# Replacements in a minibinder against a MurNAc-LAA domain

The target was a MurNAc-LAA domain-containing protein from Rhodobacterales.

Target sequence: MKLAIVVGHNARAQGAVRPDTGETEFVWNSRLAKMIDAASKDFPAIDVKTFFRTPGGGYMEEIRRVYGETDDWGADATVELHFNSHHNPSATGTEVLSSGSSSSLRYCEALQIRMLAALGLRDRGTKVVRTGRGSASLVSGRAPAALIEPFFGSSPKGQAATDEPHEMRALARAILVATQDAFL

Starting binder, 68 residues: MTVEEYADAMLRAVRAGDPERFKALMREFLDEVESGNEEAFKRNNERQGRLIFKILDDPEARRLYRQL

Computed backbone of the complex, before any changes:
């Protein structure tokens, strides 16, 4: 099966910042995407390709372009990589955003379970998002989609769970195991 | 320039302590991969991924990349 990994945000507007390291959401998730690509060698039934959003023509055109590319590649599932941020550093936990379709919900629940096991963070649940932030990514492609928020970059707990390479690799493998659980 | 030529030049700018050269190369590359029609976009997305995967192992390249 073909798994499309979409890195959230873009190189010109890089999203949230981890205050502990100064690393942006775009750069951090680009490193995670590289680790998912490397880990996919242990999952021969999953073919992974990474996609990057590019600005131009406005937000909706940016989303249409990248999910058009995942469709043209023939993605069987998509995951867009993010991390949460909040002005209150006590906000914490793992969540996944779903379109609400049965296939998206099934995939998002598998992702939530495996990411919680890898990170040991508070369970914020799978959330259906039909409007507002992130909703376009969940419906712009043909494949079942998920948008992951594995931790808050603003949270000391989220930072501690994701600041070592072996912890990022565990998250990368959790995404692949969840994909195997949901589709294979 | 190829992805390899961009990556090599950007990493040489890091080693030379020339952040303005790094950023100029990065902006030039981003201008290229953000332009064109739908056929060009597919090829350019693959080029962007290959560049990012080559340079993000270097901590200083990561630091400069966030500073567009």
């Amino acid at each position: 099966m073909k798994l499309a990994i979409v890195v959230g945000h873009n190189a010109r507007a890089q999203g949230a910042v981890r205050p502990d390291t100064g690393e942006t959401e775009f750069v951090w998730n680009s490193r995670l995407a590289k680790m998912i690509d490397a880990a996919s060698k242990d999952f021969p039934a999953i073919d992974v390709k990474t996609f990057f959003r590019t600005p131009g023509g406005g937000y909706m055109e940016e989303i249409r372009r990248v999910y058009g590319e995942t469709d043209d590649w023939g993605a069987d599932a998509t995951v867009e990589l993010h991390f949460n941020s909040h002005h209150n550093p006590s906000a914490t936990g793992t969540e996944v955003l779903s379109s609400g379709s049965s296939s998206s919900l099934r995939y998002c629940e598998a992702l939530q379970i495996r990411m919680l096991a890898a990170l040991g963070l508070r369970d914020r649940g799978t959330k259906v998002v039909r409007t507002g932030r992130g909703s376009a990514s969940l419906v712009s492609g043909r494949a079942p989609a998920a948008l992951i928020e594995p931790f808050f970059g603003s949270s000391p707990k989220g930072q501690a769970a994701t600041d070592e390479p072996h912890e990022m690799r565990a998250l990368a493998r959790a995404i692949l195991v969840a994909t195997q659980d949901a589709f294979l | 320039m190829t992805v390899e030529e961009y990556a090599d030049a950007m990493l040489r700018a890091v080693r030379a302590g020339d952040p303005e050269r790094f950023k100029a190369l990065m902006r030039e590359f981003l201008d290229e991969v953000e332009s064109g029609n739908e056929e060009a976009f597919k090829r350019n997305n693959e080029r962007q991924g290959r560049l990012i995967f080559k340079i993000l192992d270097d901590p200083e390249a990561r630091r400069l990349y966030r500073q567009l």

The target's site combined a helix carrying F26, V27 and K34, a strand from K49 to F51, and loops bearing A11, R12, T24 and F52. All structures and effects of replacements were computed, and none was measured.

## Round 1: E34S and E46W

With E34S and E46W, binding was expected to fall far below that of the starting design. Binder E34 and E46 had formed salt bridges with target R12 and K49, and both charges were now gone. No reliable pose emerged, and neither replacement could be blamed individually.

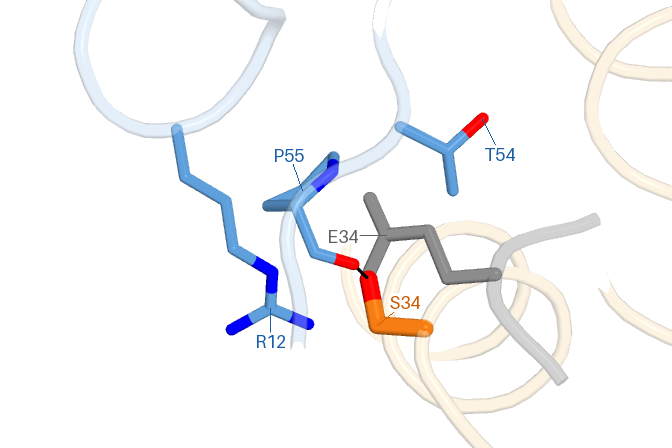
E34S beside target R12, T54 and P55, with the old side chain gray, the new one orange and target residues blue. Throughout, dashed lines are the polar contacts of just the one model drawn; some don't hold up in repeat predictions, and the text doesn't count them.

## Round 2: Q48M

Introducing Q48M brought a decline in predicted binding. In binder helix 3, methionine lay against target F52 as glutamine had. Binder L56 and Y65 gained contact with target V27 while binder I52 lost target F26, an exchange that did not clearly explain the decline.

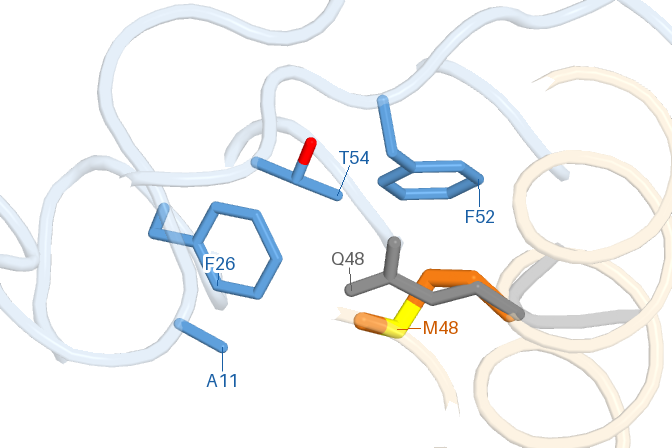
Q48M with target A11, F26, F52 and T54.

## Round 3: A16E and Y65F

Against the starting design, the A16E and Y65F variant won on predicted affinity, and both replacements were carried forward. Binder position 16 made no lasting target contact either way. In helix 4, F65 kept tyrosine's contacts with target A11 and F26 and its backbone hydrogen bond to Q14, and added packing against Q14 and V27. Dropping the hydroxyl may have suited this largely nonpolar patch, though neither replacement was tested alone.

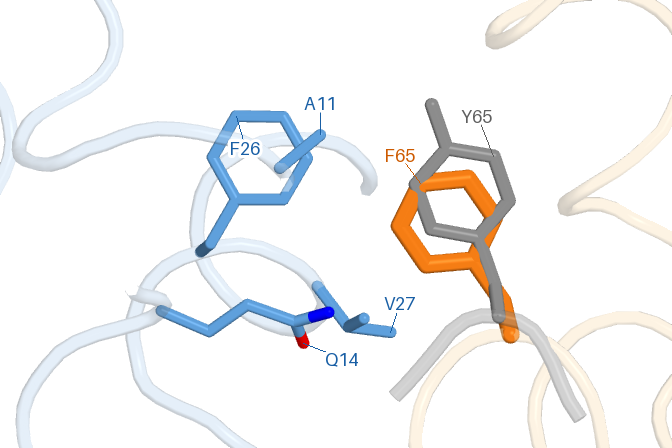
Y65F with target A11, Q14, F26 and V27.

## Round 4: E34N

Next to the best design so far, the E34N variant was predicted to bind far worse. Short, neutral asparagine in binder helix 2 still touched target P55 but lost the salt bridge and packing with target R12. Binder L30 lost R12 too, suggesting that glutamate had helped hold that arginine in place.

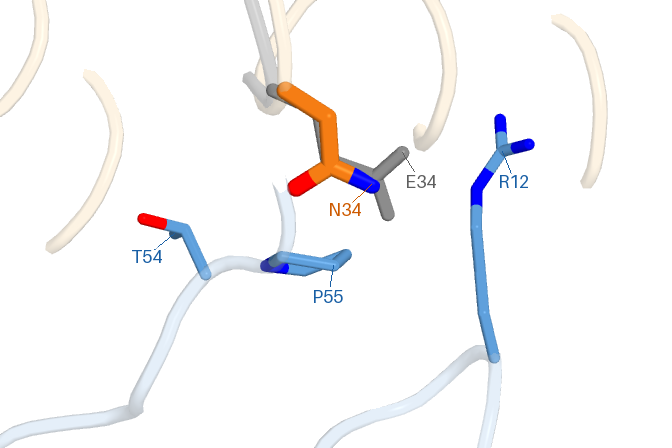
E34N with target R12, T54 and P55.

## Round 5: Q48M

With Q48M added to the design containing E16 and F65, binding was expected to increase, and the replacement was kept. Methionine again took over glutamine's contact with target F52, and binder N45 gained a hydrogen bond to the backbone of target T50. The reversal from round 2 suggested that methionine's value depended on the rest of the binder.

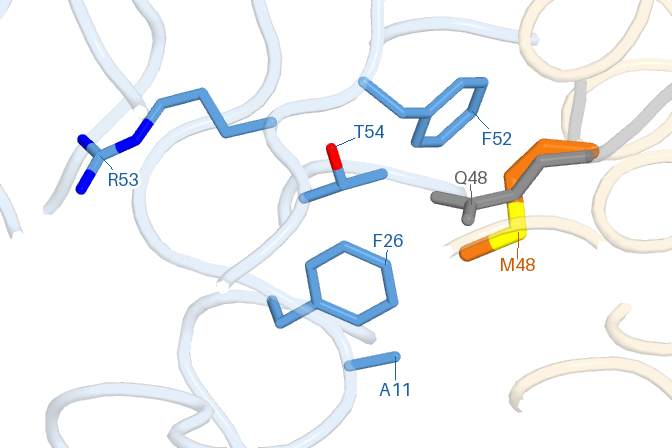
Q48M with target A11, F26, F52, R53 and T54.

## Round 6: I52P and F53H

Introducing I52P and F53H gave a steep decline in predicted binding, with no dependable pose. Binder I52 had rested on target F52, and binder F53 on target A33, K34 and T50. Proline could have disrupted helix 3, and the more polar histidine could have packed poorly.

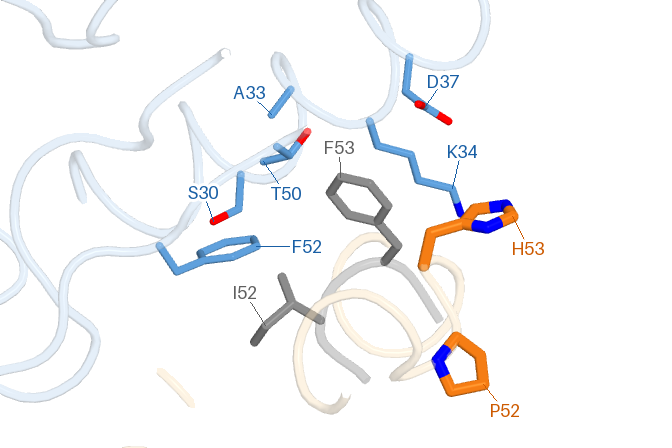
I52P and F53H laid onto the earlier design's pose, near target S30, A33, K34, D37, T50 and F52.

## Round 7: R66D

Against the best design so far, R66D roughly tied on predicted affinity and was not kept. In binder helix 4, arginine had touched target G22 and T24 and hydrogen-bonded to the G22 backbone. Aspartate hydrogen-bonded to T24 instead and reached E23 and V27, but repulsion from target E23 may have offset those gains.

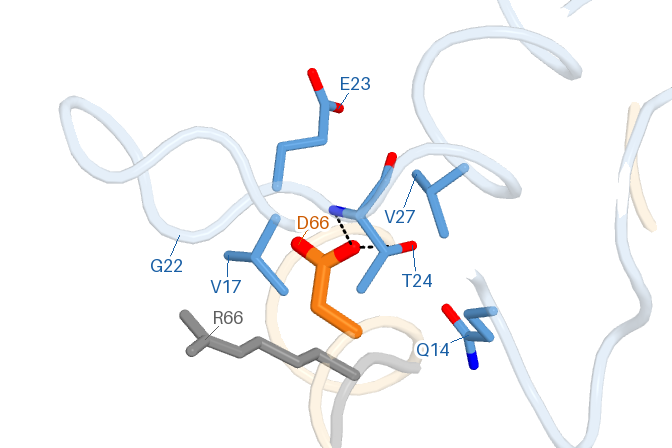
R66D with target Q14, V17, G22, E23, T24 and V27.

## Round 8: R66T

The R66T variant was predicted to bind better and became the best design so far. Threonine gave up the hydrogen bond to target G22 and nestled against target T24 and V27. It plausibly benefited from reaching V27 without placing a negative charge beside target E23.

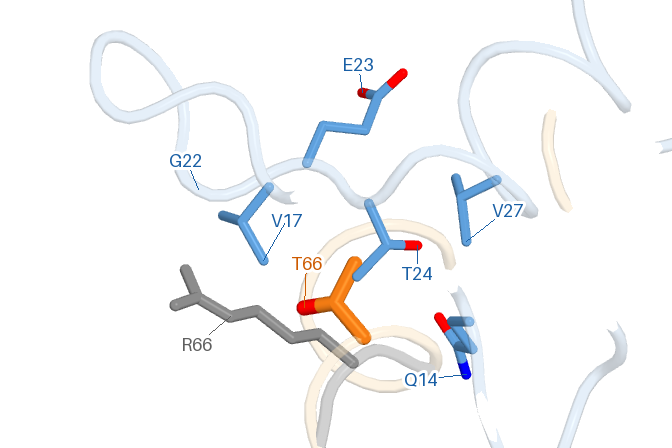
R66T with target Q14, V17, G22, E23, T24 and V27.

## Round 9: F41R and F53L

With F41R and F53L, both in helix 3, binding was expected to drop sharply. Binder F41 had lain against target R65 and E69; arginine lost E69 and brought a like charge close to R65. Binder F53 had spanned target A33, K34, D37 and T50, whereas leucine touched only K34. Repulsion, lost packing or both could have been responsible.

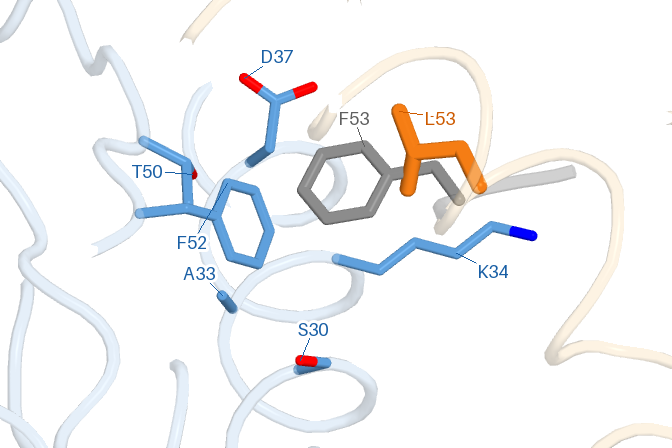
F53L with target S30, A33, K34, D37, T50 and F52.

## Round 10: T66Q

Introducing T66Q produced no real shift in predicted binding, so threonine stayed. Glutamine kept the contacts with target T24 and V27, added E23, and hydrogen-bonded to the T24 backbone. This binder position seemed to accept either neutral polar residue, with no reward for the extra contacts.

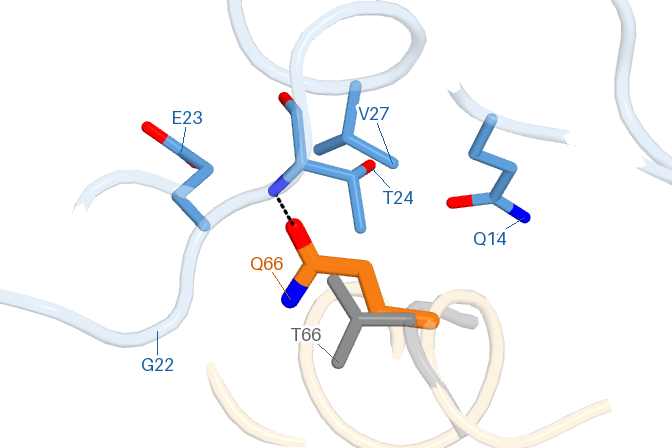
T66Q with target Q14, G22, E23, T24 and V27.

## Round 11: L30V

Against the best design so far, L30V lost heavily on predicted affinity. In binder helix 2, valine touched target A11 and R12 just as leucine had. Elsewhere, binder E34 lost target T54 and binder L68 gained target A11. These small shifts did not account for so large a loss.

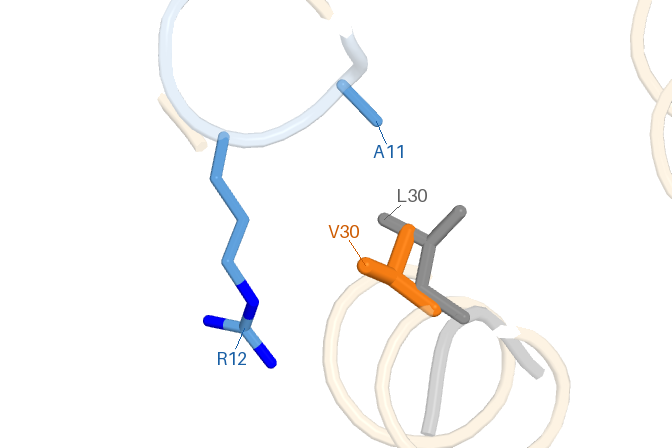
L30V with target A11 and R12.

## Round 12: L30I

Next to the best design so far, the L30I variant was predicted to bind much worse. Contacts with target A11 and R12 survived, while binder N45 traded its hydrogen bond to target T50 for one to E69. Isoleucine matches leucine in size but, like valine, branches next to the backbone, so shape was the likelier problem.

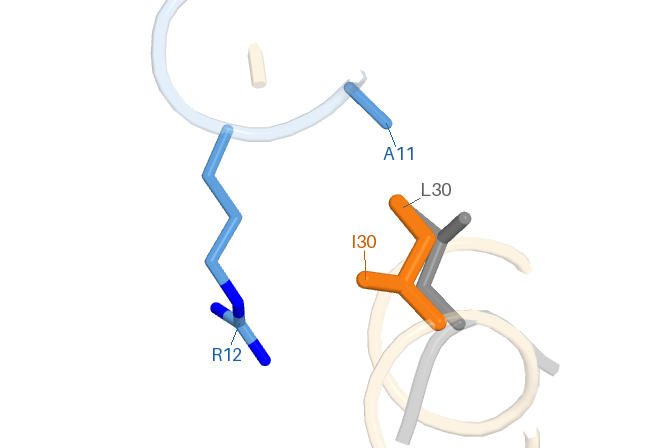
L30I with target A11 and R12.

## Round 13: F65R

With F65R, binding was expected to decrease greatly, and no trustworthy pose was found. The binder's ring had covered target A11, F26 and V27. A flexible, charged side chain was probably a poor substitute on that nonpolar surface.

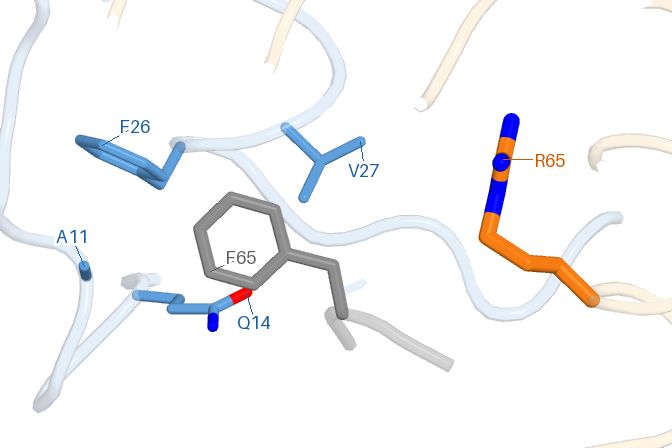
F65R laid onto the earlier design's pose, near target A11, Q14, F26 and V27.

## Round 14: E34Q and L56T

Introducing E34Q and L56T caused a large decline in predicted binding. Binder Q34 made a hydrogen bond to target R12 in place of the salt bridge, and lost T54. In helix 3, binder position 56 moved from target V27 to K34. The result fitted a need for charge at position 34, although L56T could also have contributed.

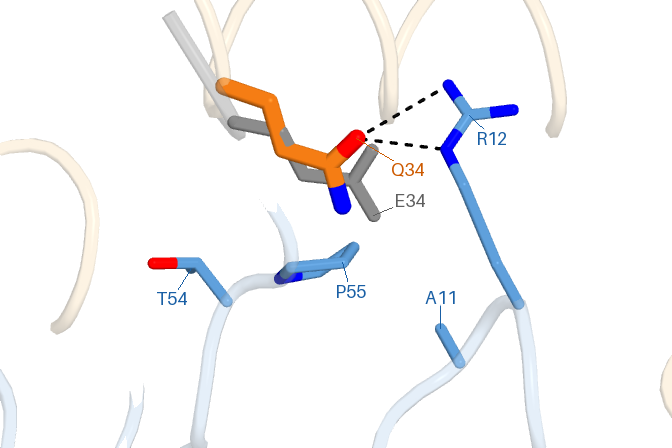
E34Q with target A11, R12, T54 and P55.

## Round 15: E34F and R62S

Against the best design so far, the E34F and R62S variant lost by a wide margin on predicted affinity. Binder F34 kept the packing with target R12, T54 and P55 and added A11, but could form no salt bridge. In helix 4, binder S62 hydrogen-bonded to target R31 but gave up arginine's salt bridge to E23 and contact with V27. Either lost charge pair may have mattered.

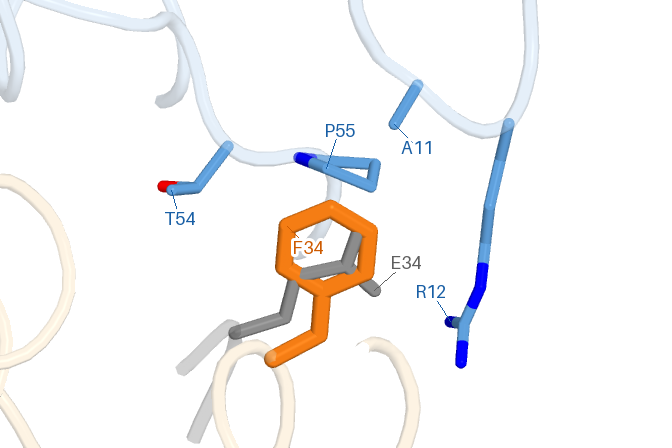
E34F with target A11, R12, T54 and P55.

## Round 16: M48F

Next to the best design so far, the M48F variant was predicted to bind worse. Methionine by now touched target F26 and F52; phenylalanine kept both and added A11. However, binder E34 lost target T54, and binder N45 exchanged its hydrogen bond to target T50 for one to E69. The rigid ring may have nudged the binder out of position.

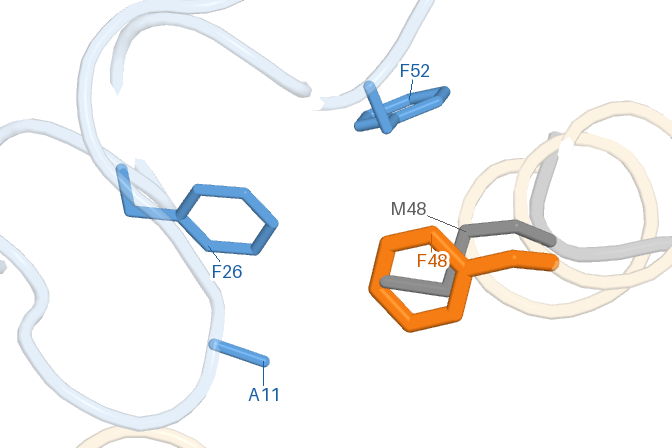
M48F with target A11, F26 and F52.

## Round 17: E46D

With E46D, binding was expected to stay about level, and glutamate was retained. The shorter acid in binder helix 3 preserved the salt bridge to target K49, suggesting that side-chain length mattered little here.

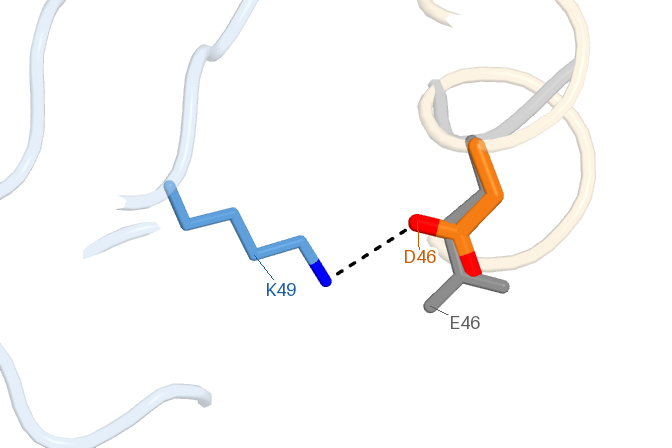
E46D with target K49.

## The final design

The best design overall carried A16E, Q48M, Y65F and R66T. It had a confidently modelled interface and was predicted to bind far better than the starting design.

Final sequence: MTVEEYADAMLRAVREGDPERFKALMREFLDEVESGNEEAFKRNNERMGRLIFKILDDPEARRLFTQL

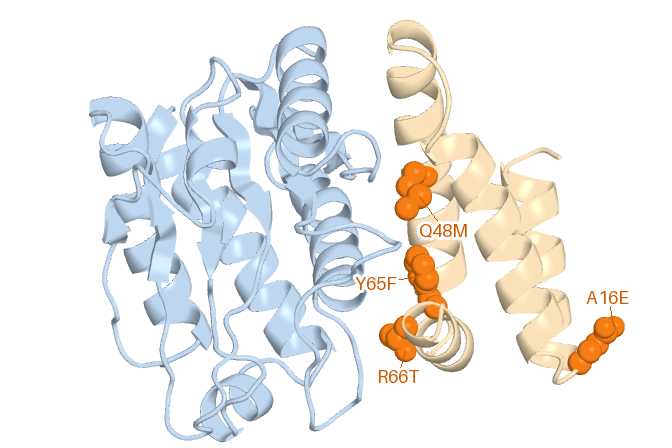
The final complex, with the target pale blue, the binder pale orange and side chains that differ from the start as orange spheres.

## What this target wants from a binder

Around target R12, the predictions favored leucine at binder position 30 and glutamate at 34. Over target A11, F26 and V27 they favored phenylalanine at 65, with a neutral polar residue, threonine or glutamine, at 66. Flexible methionine suited position 48, against target F26 and F52, but only once E16 and F65 were present. Either acid served at 46, opposite target K49.

Binder F41, I52, F53, L56 and R62 also carried the modelled interface and looked worth keeping, although each was changed only in a pair. The predictions argued against valine or isoleucine at 30, a neutral residue at 34, phenylalanine at 48, arginine at 65 and, less certainly, proline within helix 3.